A methionine at the end of a helix, with a phenylalanine beside it in the following loop, marks the site examined here. The target is a transposase zinc-ribbon domain-containing protein from Bacteroidota, possibly just one domain of it, and the binder is a nanobody. None of these nanobodies has been made or tested; their structures and binding effects are all computed.

Target sequence: MDEIFKIFKDIDLEAIRGMFPREEDCLKFLAQQKWKDGFVCRKCGHRNYCEGRMPSSRRCTRCKHEESAKAHTIFHHCRLPLPEAFALASVICRNPGISSYELARNLNLRQMTCWKLRKKIEECQQLLEKTEL

Starting nanobody: QVQLQESGGGLVQAGGSLRLSCAKSGRTVRIYLMGWFRQAPGKEREFVAAILSNGLYTNYADSVKGRFTILRDKGMNTAYLQMNSLEPEDTAVYYCAANSTGPWDESGYSFWGQGTQVTVSS

Modelled complex:
């Protein structure tokens, strides 16, 4: 999860939109990052999986628990289409002092939506700071 | 427009090391990802490694993790692939590729080098 913030911090908005134009592109990326070091079932610890029902999801072959690509990421339960959420994440990461009001205006989004994603990003960044020792 | 030139390929004994280089030249286009792909005879081209322009993101195929390291020059014109603990199965033509603003997958790499042969003998 921590490397997602590093990626969004580097890539500008135009490039993000080109790299992640569709929901499927975003899901593939999230799955690649989340399971970069291999799959581990969150229910039973098993390491083998098959393709789940949703795009880029994984299903444990032992207990059948299915995990979406979005699960346990900052985008879990996000109402935005993922391409828009990636764009928002990029702007937040590149502009840490930007207000939710300015975010909403710059991206033509609702202020509460911007606030919720920023809060998730900040919470993840605080956890990263605690573990970098 | 953007030209990529690989170098550093050759013949090496199993267990040996080799360093590939990829020089970017031509028109000024911002490149966000540089990557290495390889194709063995009779096989499909496969992803090997990629590095983001800021150097903070790297990704590797499972088959090369721990053995290969992708690096970049601070000037952003050269990418390297350090290949250690080489195995005969690493024998392939290695291609450098670059992604400017295309999709994050292989289809987004719009610029490709001509390839350099790496041969690992037992």
């Amino acid at each position: 999860m921590d490397e997602i913030f590093k990626i969004f911090k580097d890539i500008d908005l135009e490039a993000i939109r080109g790299m992640f134009p569709r929901e499927e592109d975003c899901l593939k990326f999230l799955a690649q990052q989340k399971w970069k070091d291999g799959f581990v079932c969150r229910k039973c610890g098993h390491r083998n999986y098959c393709e789940g029902r949703m795009p880029s999801s994984r299903r444990c072959t032992r207990c059948k628990h299915e995990e979406s690509a979005k699960a346990h990421t900052i985008f879990h339960h996000c109402r935005l289409p993922l391409p828009e959420a990636f764009a928002l994440a990029s702007v937040i990461c590149r502009n840490p002092g930007i207000s939710s009001y300015e975010l909403a205006r710059n991206l033509n989004l609702r202020q509460m939506t911007c606030w919720k994603l920023r809060k998730k990003i900040e919470e993840c960044q605080q956890l990263l700071e605690k573990t970098e020792l | 427009q953007v030209q990529l030139q690989e170098s550093g390929g050759g013949l090496v004994q199993a267990g040996g090391s080799l360093r590939l280089s990829c020089a970017k030249s031509g028109r000024t286009v911002r490149i966000y990802l540089m990557g290495w792909f390889r194709q063995a005879p009779g096989k499909e081209r496969e992803f090997v490694a990629a590095i983001l322009s800021n150097g903070l993101y790297t990704n590797y195929a499972d088959s090369v993790k721990g053995r290969f390291t992708i690096l970049r020059d601070k000037g952003m014109n050269t990418a390297y692939l350090q290949m250690n603990s080489l195995e005969p199965e690493d024998t392939a033509v290695y291609y450098c590729a670059a992604n400017s603003t295309g999709p994050w997958d292989e289809s987004g790499y719009s610029f490709w080098g001509q390839g350099t042969q790496v041969t690992v003998s037992s």

Residues are numbered sequentially along each chain, without an antibody numbering scheme. The target's M19 and F20 belong to a nonpolar patch with I7, I11, A15 and F29, bordered by polar residues such as D10, K28, Q32 and Q33. The starting nanobody, which is the first lead, meets this patch with Y32 in CDR1, L52 and Y57 in CDR2, and W104 in CDR3. Every mutation is in the nanobody.

## Round 1: position 53

The mutation is S to A at position 53, in CDR2, where the serine forms a hydrogen bond with the target's D10. In terms of predicted binding, this is a step backward from the current lead.

The mutant has no reliably modelled pose. Alanine is serine without the hydroxyl, so the likely cost is the lost bond to the carboxylate.

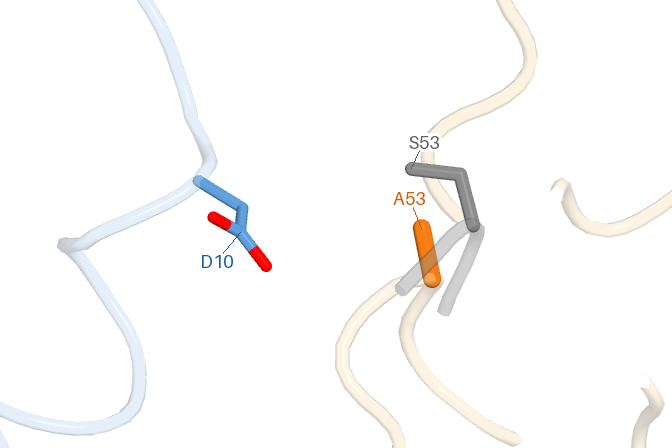
S to A at position 53 beside the target's D10, with the old side chain in gray, the new one in orange and target residues in blue. These views use one predicted model apiece and draw its polar contacts as dashes; only those that persist from model to model count as bonds in the text.

## Round 2: position 99

Next comes N to R at position 99, a CDR3 residue that only grazes the target's M19. Under this mutation, the interface is expected to become much weaker.

No dependable pose emerges. A long, charged arginine may be hard to accommodate beside a nonpolar methionine, or it may disturb the loop itself.

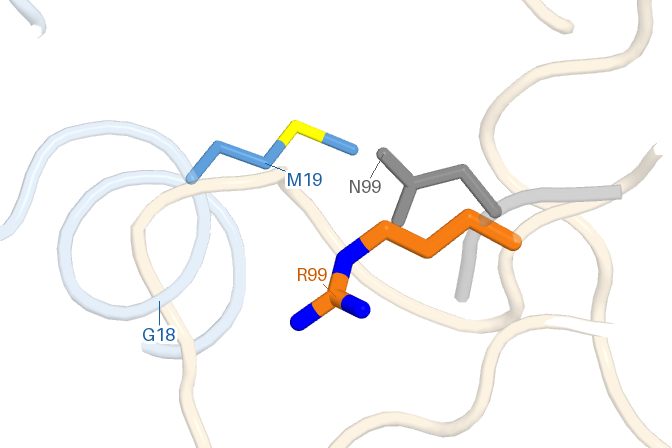
N to R at position 99, overlaid on the lead's pose near the target's G18 and M19.

## Round 3: positions 99, 100 and 102

CDR3 takes three mutations: N to S at position 99, S to H at position 100 and G to R at position 102. All three original residues brush the target's M19, and the glycine also brushes G18. The predicted outcome is a loss of affinity.

The binding geometry is uncertain, and no one mutation can be blamed. Two of the three add bulk where the loop runs close to the target helix.

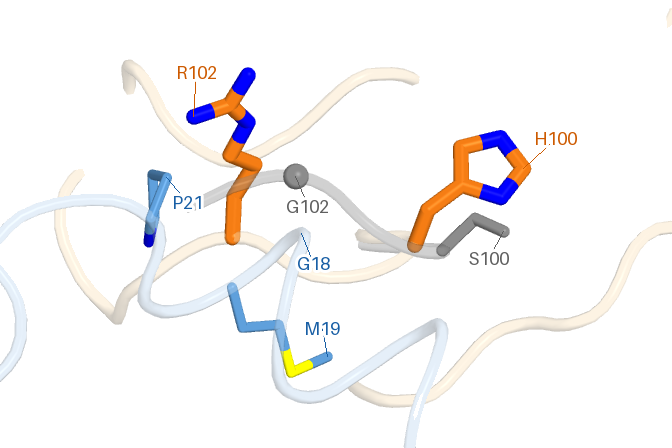
G to R at position 102 and S to H at position 100, overlaid on the lead's pose near the target's G18, M19 and P21.

## Round 4: position 102

Here the sole mutation is G to V at position 102, whose glycine lies lightly against the target's G18 and M19. What this does, by prediction, is sharply reduce binding.

The mutant cannot be placed with confidence. Glycine permits close approach and backbone angles that a branched valine resists, and either property could matter here.

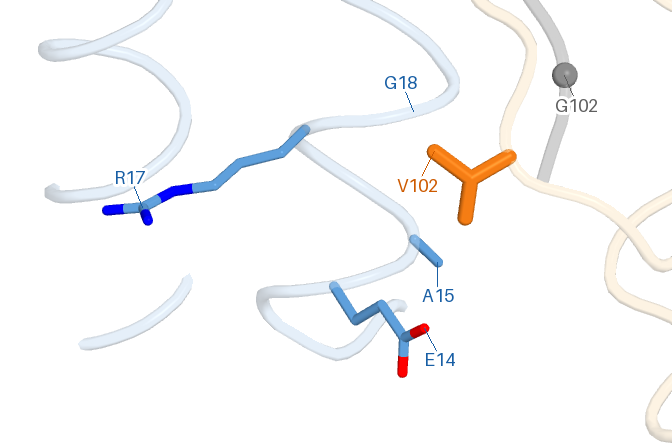
G to V at position 102, overlaid on the lead's pose near the target's E14, A15, R17 and G18.

## Round 5: positions 59, 101 and 102

This round combines N to K at position 59, T to A at position 101 and G to Y at position 102. In the lead, N59 of CDR2 skims the target's Q32, T101 rests on its A15, and G102 skims its G18 and M19. The mutant is computed to be strongly affinity-reducing.

There is no trustworthy pose to inspect. Replacing the glycine could suffice, as round 4 suggests, but the other mutations may contribute.

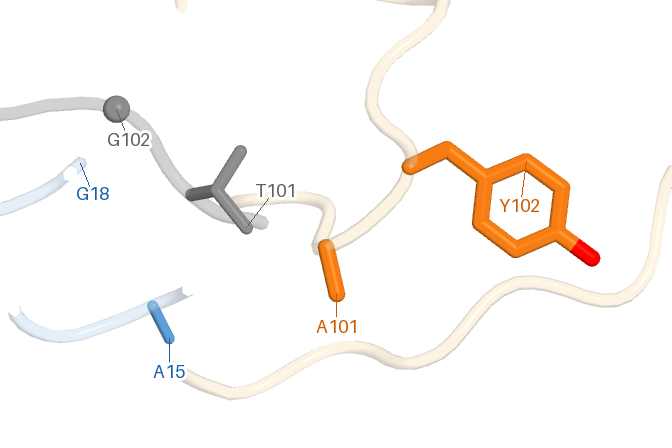
G to Y at position 102 and T to A at position 101, overlaid on the lead's pose near the target's A15 and G18.

## Round 6: position 52

The mutation is L to V at position 52, where the CDR2 leucine sits against the target's I7 and I11. For predicted binding, this is an improvement, and the mutant becomes the current lead.

Valine keeps both contacts, while the surroundings adjust. The binder's N54 trades its packing on the target's D10 for packing on I11 and hydrogen bonds to the backbone of K6 and K9. The binder's Y32 loses its contact with the target's I11 and its hydrogen bond to D12. A shorter side chain that is still nonpolar may let CDR2 settle more comfortably.

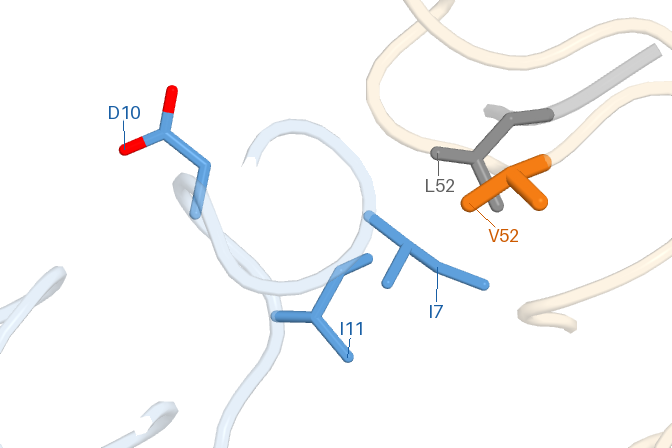
L to V at position 52 beside the target's I7, D10 and I11.

## Round 7: position 102

G to V at position 102 is now applied to the lead carrying V52. The glycine still makes only glancing contact with the target's G18 and M19. The modelled interface becomes far weaker.

Again no pose is well defined. The same result in two backgrounds suggests a local need for glycine, despite its faint contacts.

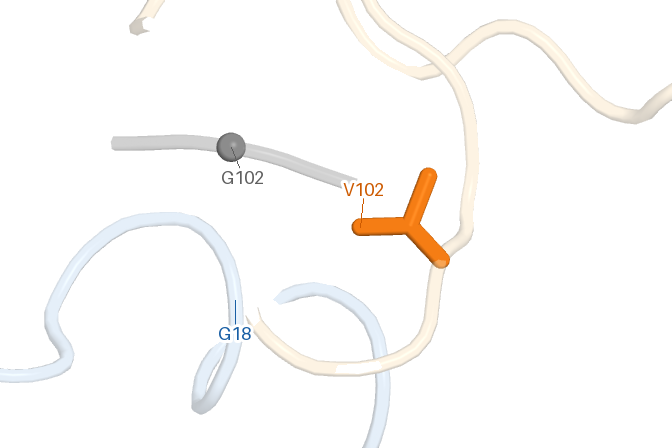
G to V at position 102, overlaid on the lead's pose near the target's G18.

## Round 8: positions 56, 57 and 104

The mutations are L to H at position 56, Y to Q at position 57 and W to P at position 104. The binder's L56 leans on the target's K9, while Y57 lies against I7, F29 and Q33 and hydrogen-bonds to Q33. The binder's W104 spreads across the target's M19, F20, D25, K28, F29 and Q32, bonding to the backbone of M19 and D25. The prediction is a large loss of affinity.

The pose is unresolved. Two aromatic rings leave the nonpolar patch at once, and proline has no backbone NH to donate. Each change is a plausible cause, but none is isolated.

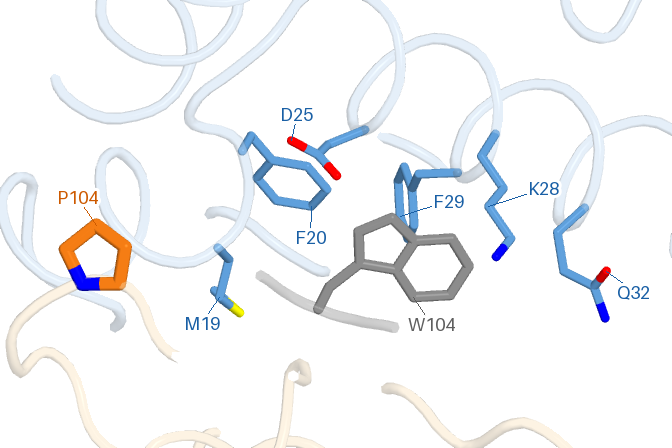
W to P at position 104, overlaid on the lead's pose among the target's M19, F20, D25, K28, F29 and Q32.

## Round 9: position 56

The single mutation is L to I at position 56, where leucine contacts the target's K9. Its computed effect is to cut binding substantially.

No convincing pose is found, and the contacts do not explain so large an effect from an isomer. Branching closer to the backbone may suit this part of CDR2 poorly.

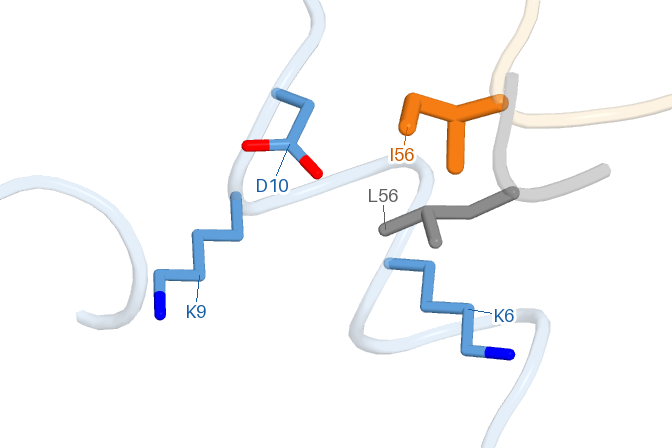
L to I at position 56 beside the target's K6, K9 and D10.

## Round 10: position 101

This round makes T to M at position 101, where the threonine now just reaches the target's G18. The prediction classes the mutant as markedly affinity-reducing.

Its placement on the target is uncertain. Methionine is longer and lacks threonine's hydroxyl and branching, so it may crowd the helix or alter the shape of CDR3.

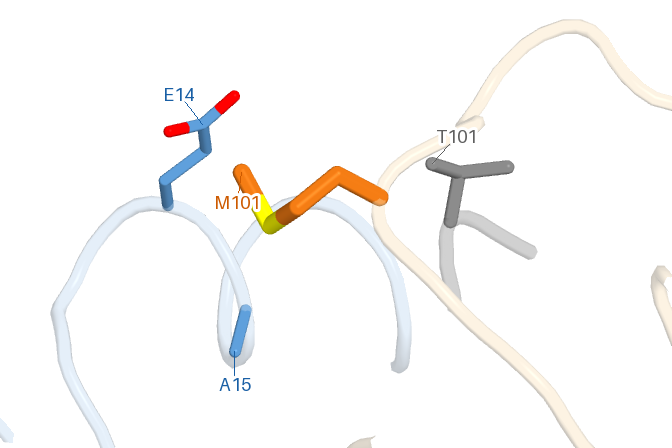
T to M at position 101, overlaid on the lead's pose near the target's E14 and A15.

## Round 11: positions 52, 57 and 105

Three mutations come together: V to D at position 52, Y to A at position 57 and D to Q at position 105. The binder's V52 touches the target's I7 and I11, and Y57 touches I7, F29 and Q33. The binder's D105, in CDR3, forms a salt bridge with the target's K28 but also sits near the like-charged D25. In predicted binding, this is a long step backward.

No reliable complex results. A charge facing isoleucines, a missing ring and a lost salt bridge could all contribute.

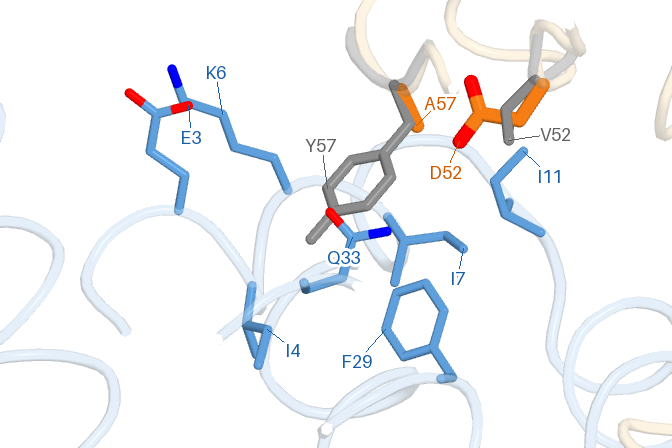
Y to A at position 57 and V to D at position 52, overlaid on the lead's pose near target residues including I7, I11, F29 and Q33.

## Round 12: positions 52, 57 and 100

The mutations are V to I at position 52, Y to F at position 57 and S to T at position 100. The valine meets the target's I7 and I11, the tyrosine meets I7, F29 and Q33 with a hydrogen bond to Q33, and the serine has no consistent contact. With these mutations, the interface is expected to become stronger, and all three pass into the new lead.

The pose shifts. The binder's I52 touches the target's I11, F57 lies against F20, K28, F29 and Q32, and T100 remains without a steady partner. The binder's Y32 regains the target's I11 and D12, N54 loses the contacts it gained in round 6, and R30 approaches the like-charged R94 of the target. Seating a ring against two target phenylalanines may outweigh the costs, though the credit cannot be divided.

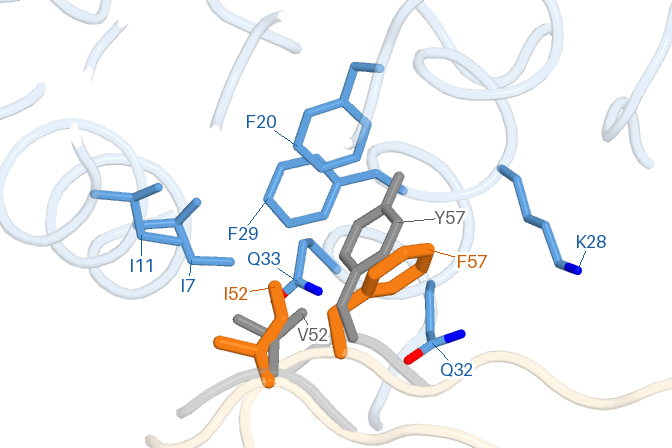
Y to F at position 57 and V to I at position 52, with the old binder overlaid on the new pose, near target residues including I7, I11, F20 and F29.

## Round 13: positions 32, 59 and 101

This round brings Y to F at position 32, N to D at position 59 and T to I at position 101. The binder's Y32 covers the target's I11, D12, A15 and M19 and hydrogen-bonds to D12. The binder's N59 bonds to the target's K28, and T101 grazes E14 and A15. The predicted result is a steep fall in affinity.

The mutant lacks a dependable pose. Two hydroxyls disappear and a negative charge arrives. Although aspartate could in principle pair with the target's K28, no benefit shows in this combination.

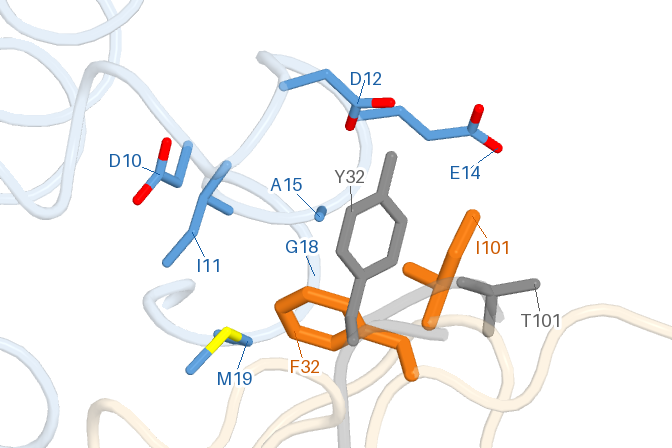
Y to F at position 32 and T to I at position 101 near target residues including I11, D12, E14, A15 and M19.

## Round 14: positions 54, 57 and 101

The mutations are N to I at position 54, F to N at position 57 and T to M at position 101. The asparagine lightly touches the target's K6, I7 and D10, the phenylalanine nestles against F20, K28, F29 and Q32, and the threonine skims E14 and A15. Together they are predicted to reduce binding greatly.

No pose is well supported. Methionine at position 101 was unfavorable alone in round 10, and a small amide at position 57 probably covers the aromatic patch poorly.

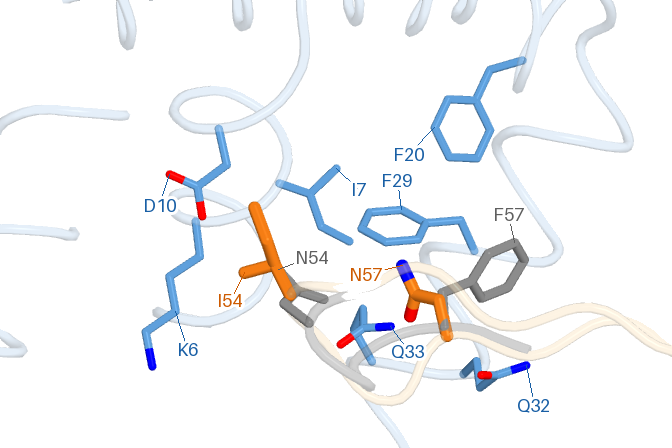
F to N at position 57 and N to I at position 54, overlaid on the lead's pose near target residues including D10, F20, F29 and Q32.

## Round 15: position 59

The mutation is N to Y at position 59, whose asparagine hydrogen-bonds to the target's K28. This mutant is modelled as strongly affinity-reducing.

The tyrosine rests on the target's Q32, and the bond to K28 is gone. The binder's Y32 loses the target's M19, L56 loses E3, and R30 moves away from R94. Meanwhile the binder's W104 gains packing on the target's F20 and bonds to the backbone of M19 and D25. These mixed changes do not fully explain the drop, but a bulky ring may fit this polar edge less well than an amide.

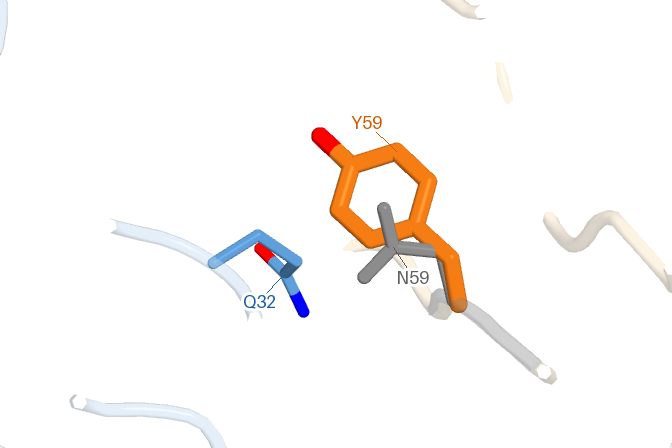
N to Y at position 59 beside the target's Q32, with the old binder overlaid on the new pose.

## Round 16: positions 32, 57 and 109

The mutations are Y to T at position 32, F to Y at position 57 and Y to F at position 109. The binder's Y32 contacts the target's I11, D12, A15 and M19, F57 contacts F20, K28, F29 and Q32, and Y109 in CDR3 has no lasting contact. In terms of predicted binding, the set improves on the current lead and is kept.

The binder's T32 retains the target's A15 and M19, Y57 retains F20, F29 and Q32, and F109 makes no steady contact. The binder's N54 gains a hydrogen bond to the target's D10, while L33 loses M19 and I52 loses I11. A smaller residue at position 32 may ease the fit, but no mutation is isolated. The tyrosine's bond to the target's D12 appears dispensable here.

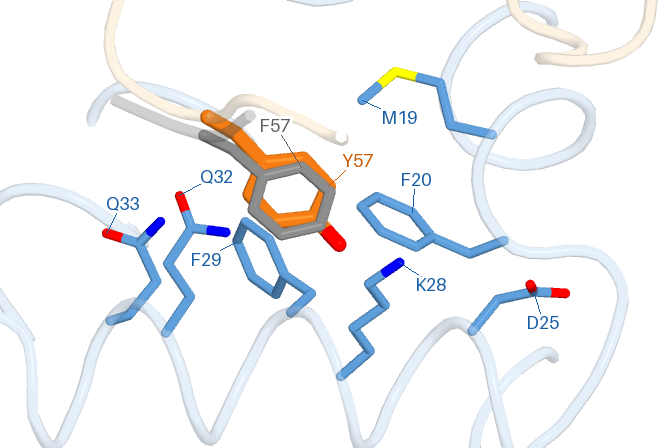
F to Y at position 57 among target residues including M19, F20, F29 and Q32.

## The resulting design

The round 16 design is the best overall, with a confidently modelled interface and predicted binding far better than at the start. It carries Y to T at position 32, L to I at position 52, S to T at position 100 and Y to F at position 109. Position 57 is tyrosine once more.

Final nanobody: QVQLQESGGGLVQAGGSLRLSCAKSGRTVRITLMGWFRQAPGKEREFVAAIISNGLYTNYADSVKGRFTILRDKGMNTAYLQMNSLEPEDTAVYYCAANTTGPWDESGFSFWGQGTQVTVSS

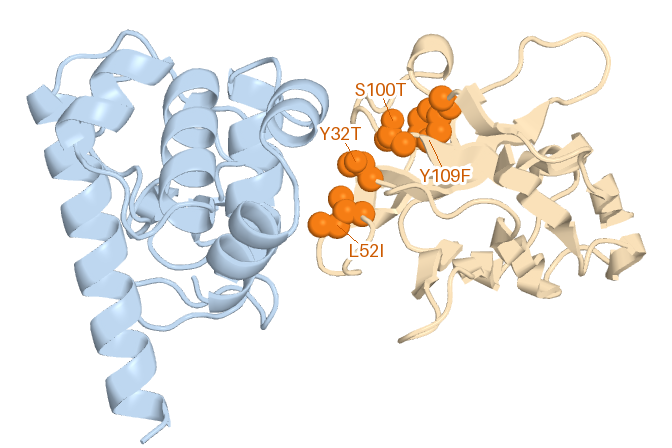
The whole final complex, with the target in pale blue, the binder in pale orange and side chains that differ from the start as orange spheres.

## What the target wants

The predictions favor nonpolar cover for the target's I7, A15, M19, F20 and F29. That means an aromatic ring, tyrosine or phenylalanine, at binder position 57, and an aliphatic residue such as valine or isoleucine at 52, where I52 ends up against the target's I7 and M19. The binder's T32 covers the target's A15 and M19, while W104 packs against M19 and bonds to its backbone. Leucine is preferred at binder position 56, where it finally meets the target's E3, K6 and I7.

At the edges, the predictions favor small polar side chains: the binder's S53 and N54 near the target's D10, and N59 for its K28. The binder's backbone at positions 56 and 58 adds hydrogen bonds to the target's Q33 and Q32. Two like-charge pairings remain unexplored, binder R30 with target R94 and binder K65 with target K28.

The predictions argue against replacing G102, and against arginine at 99, methionine at 101, isoleucine at 56, tyrosine at 59 or alanine at 53. Removing the ring at 57 or 104, or putting a charge at 52, also looks unfavorable, although these were seen only in combination. CDR3 residues that scarcely touch this target can still matter greatly to predicted binding.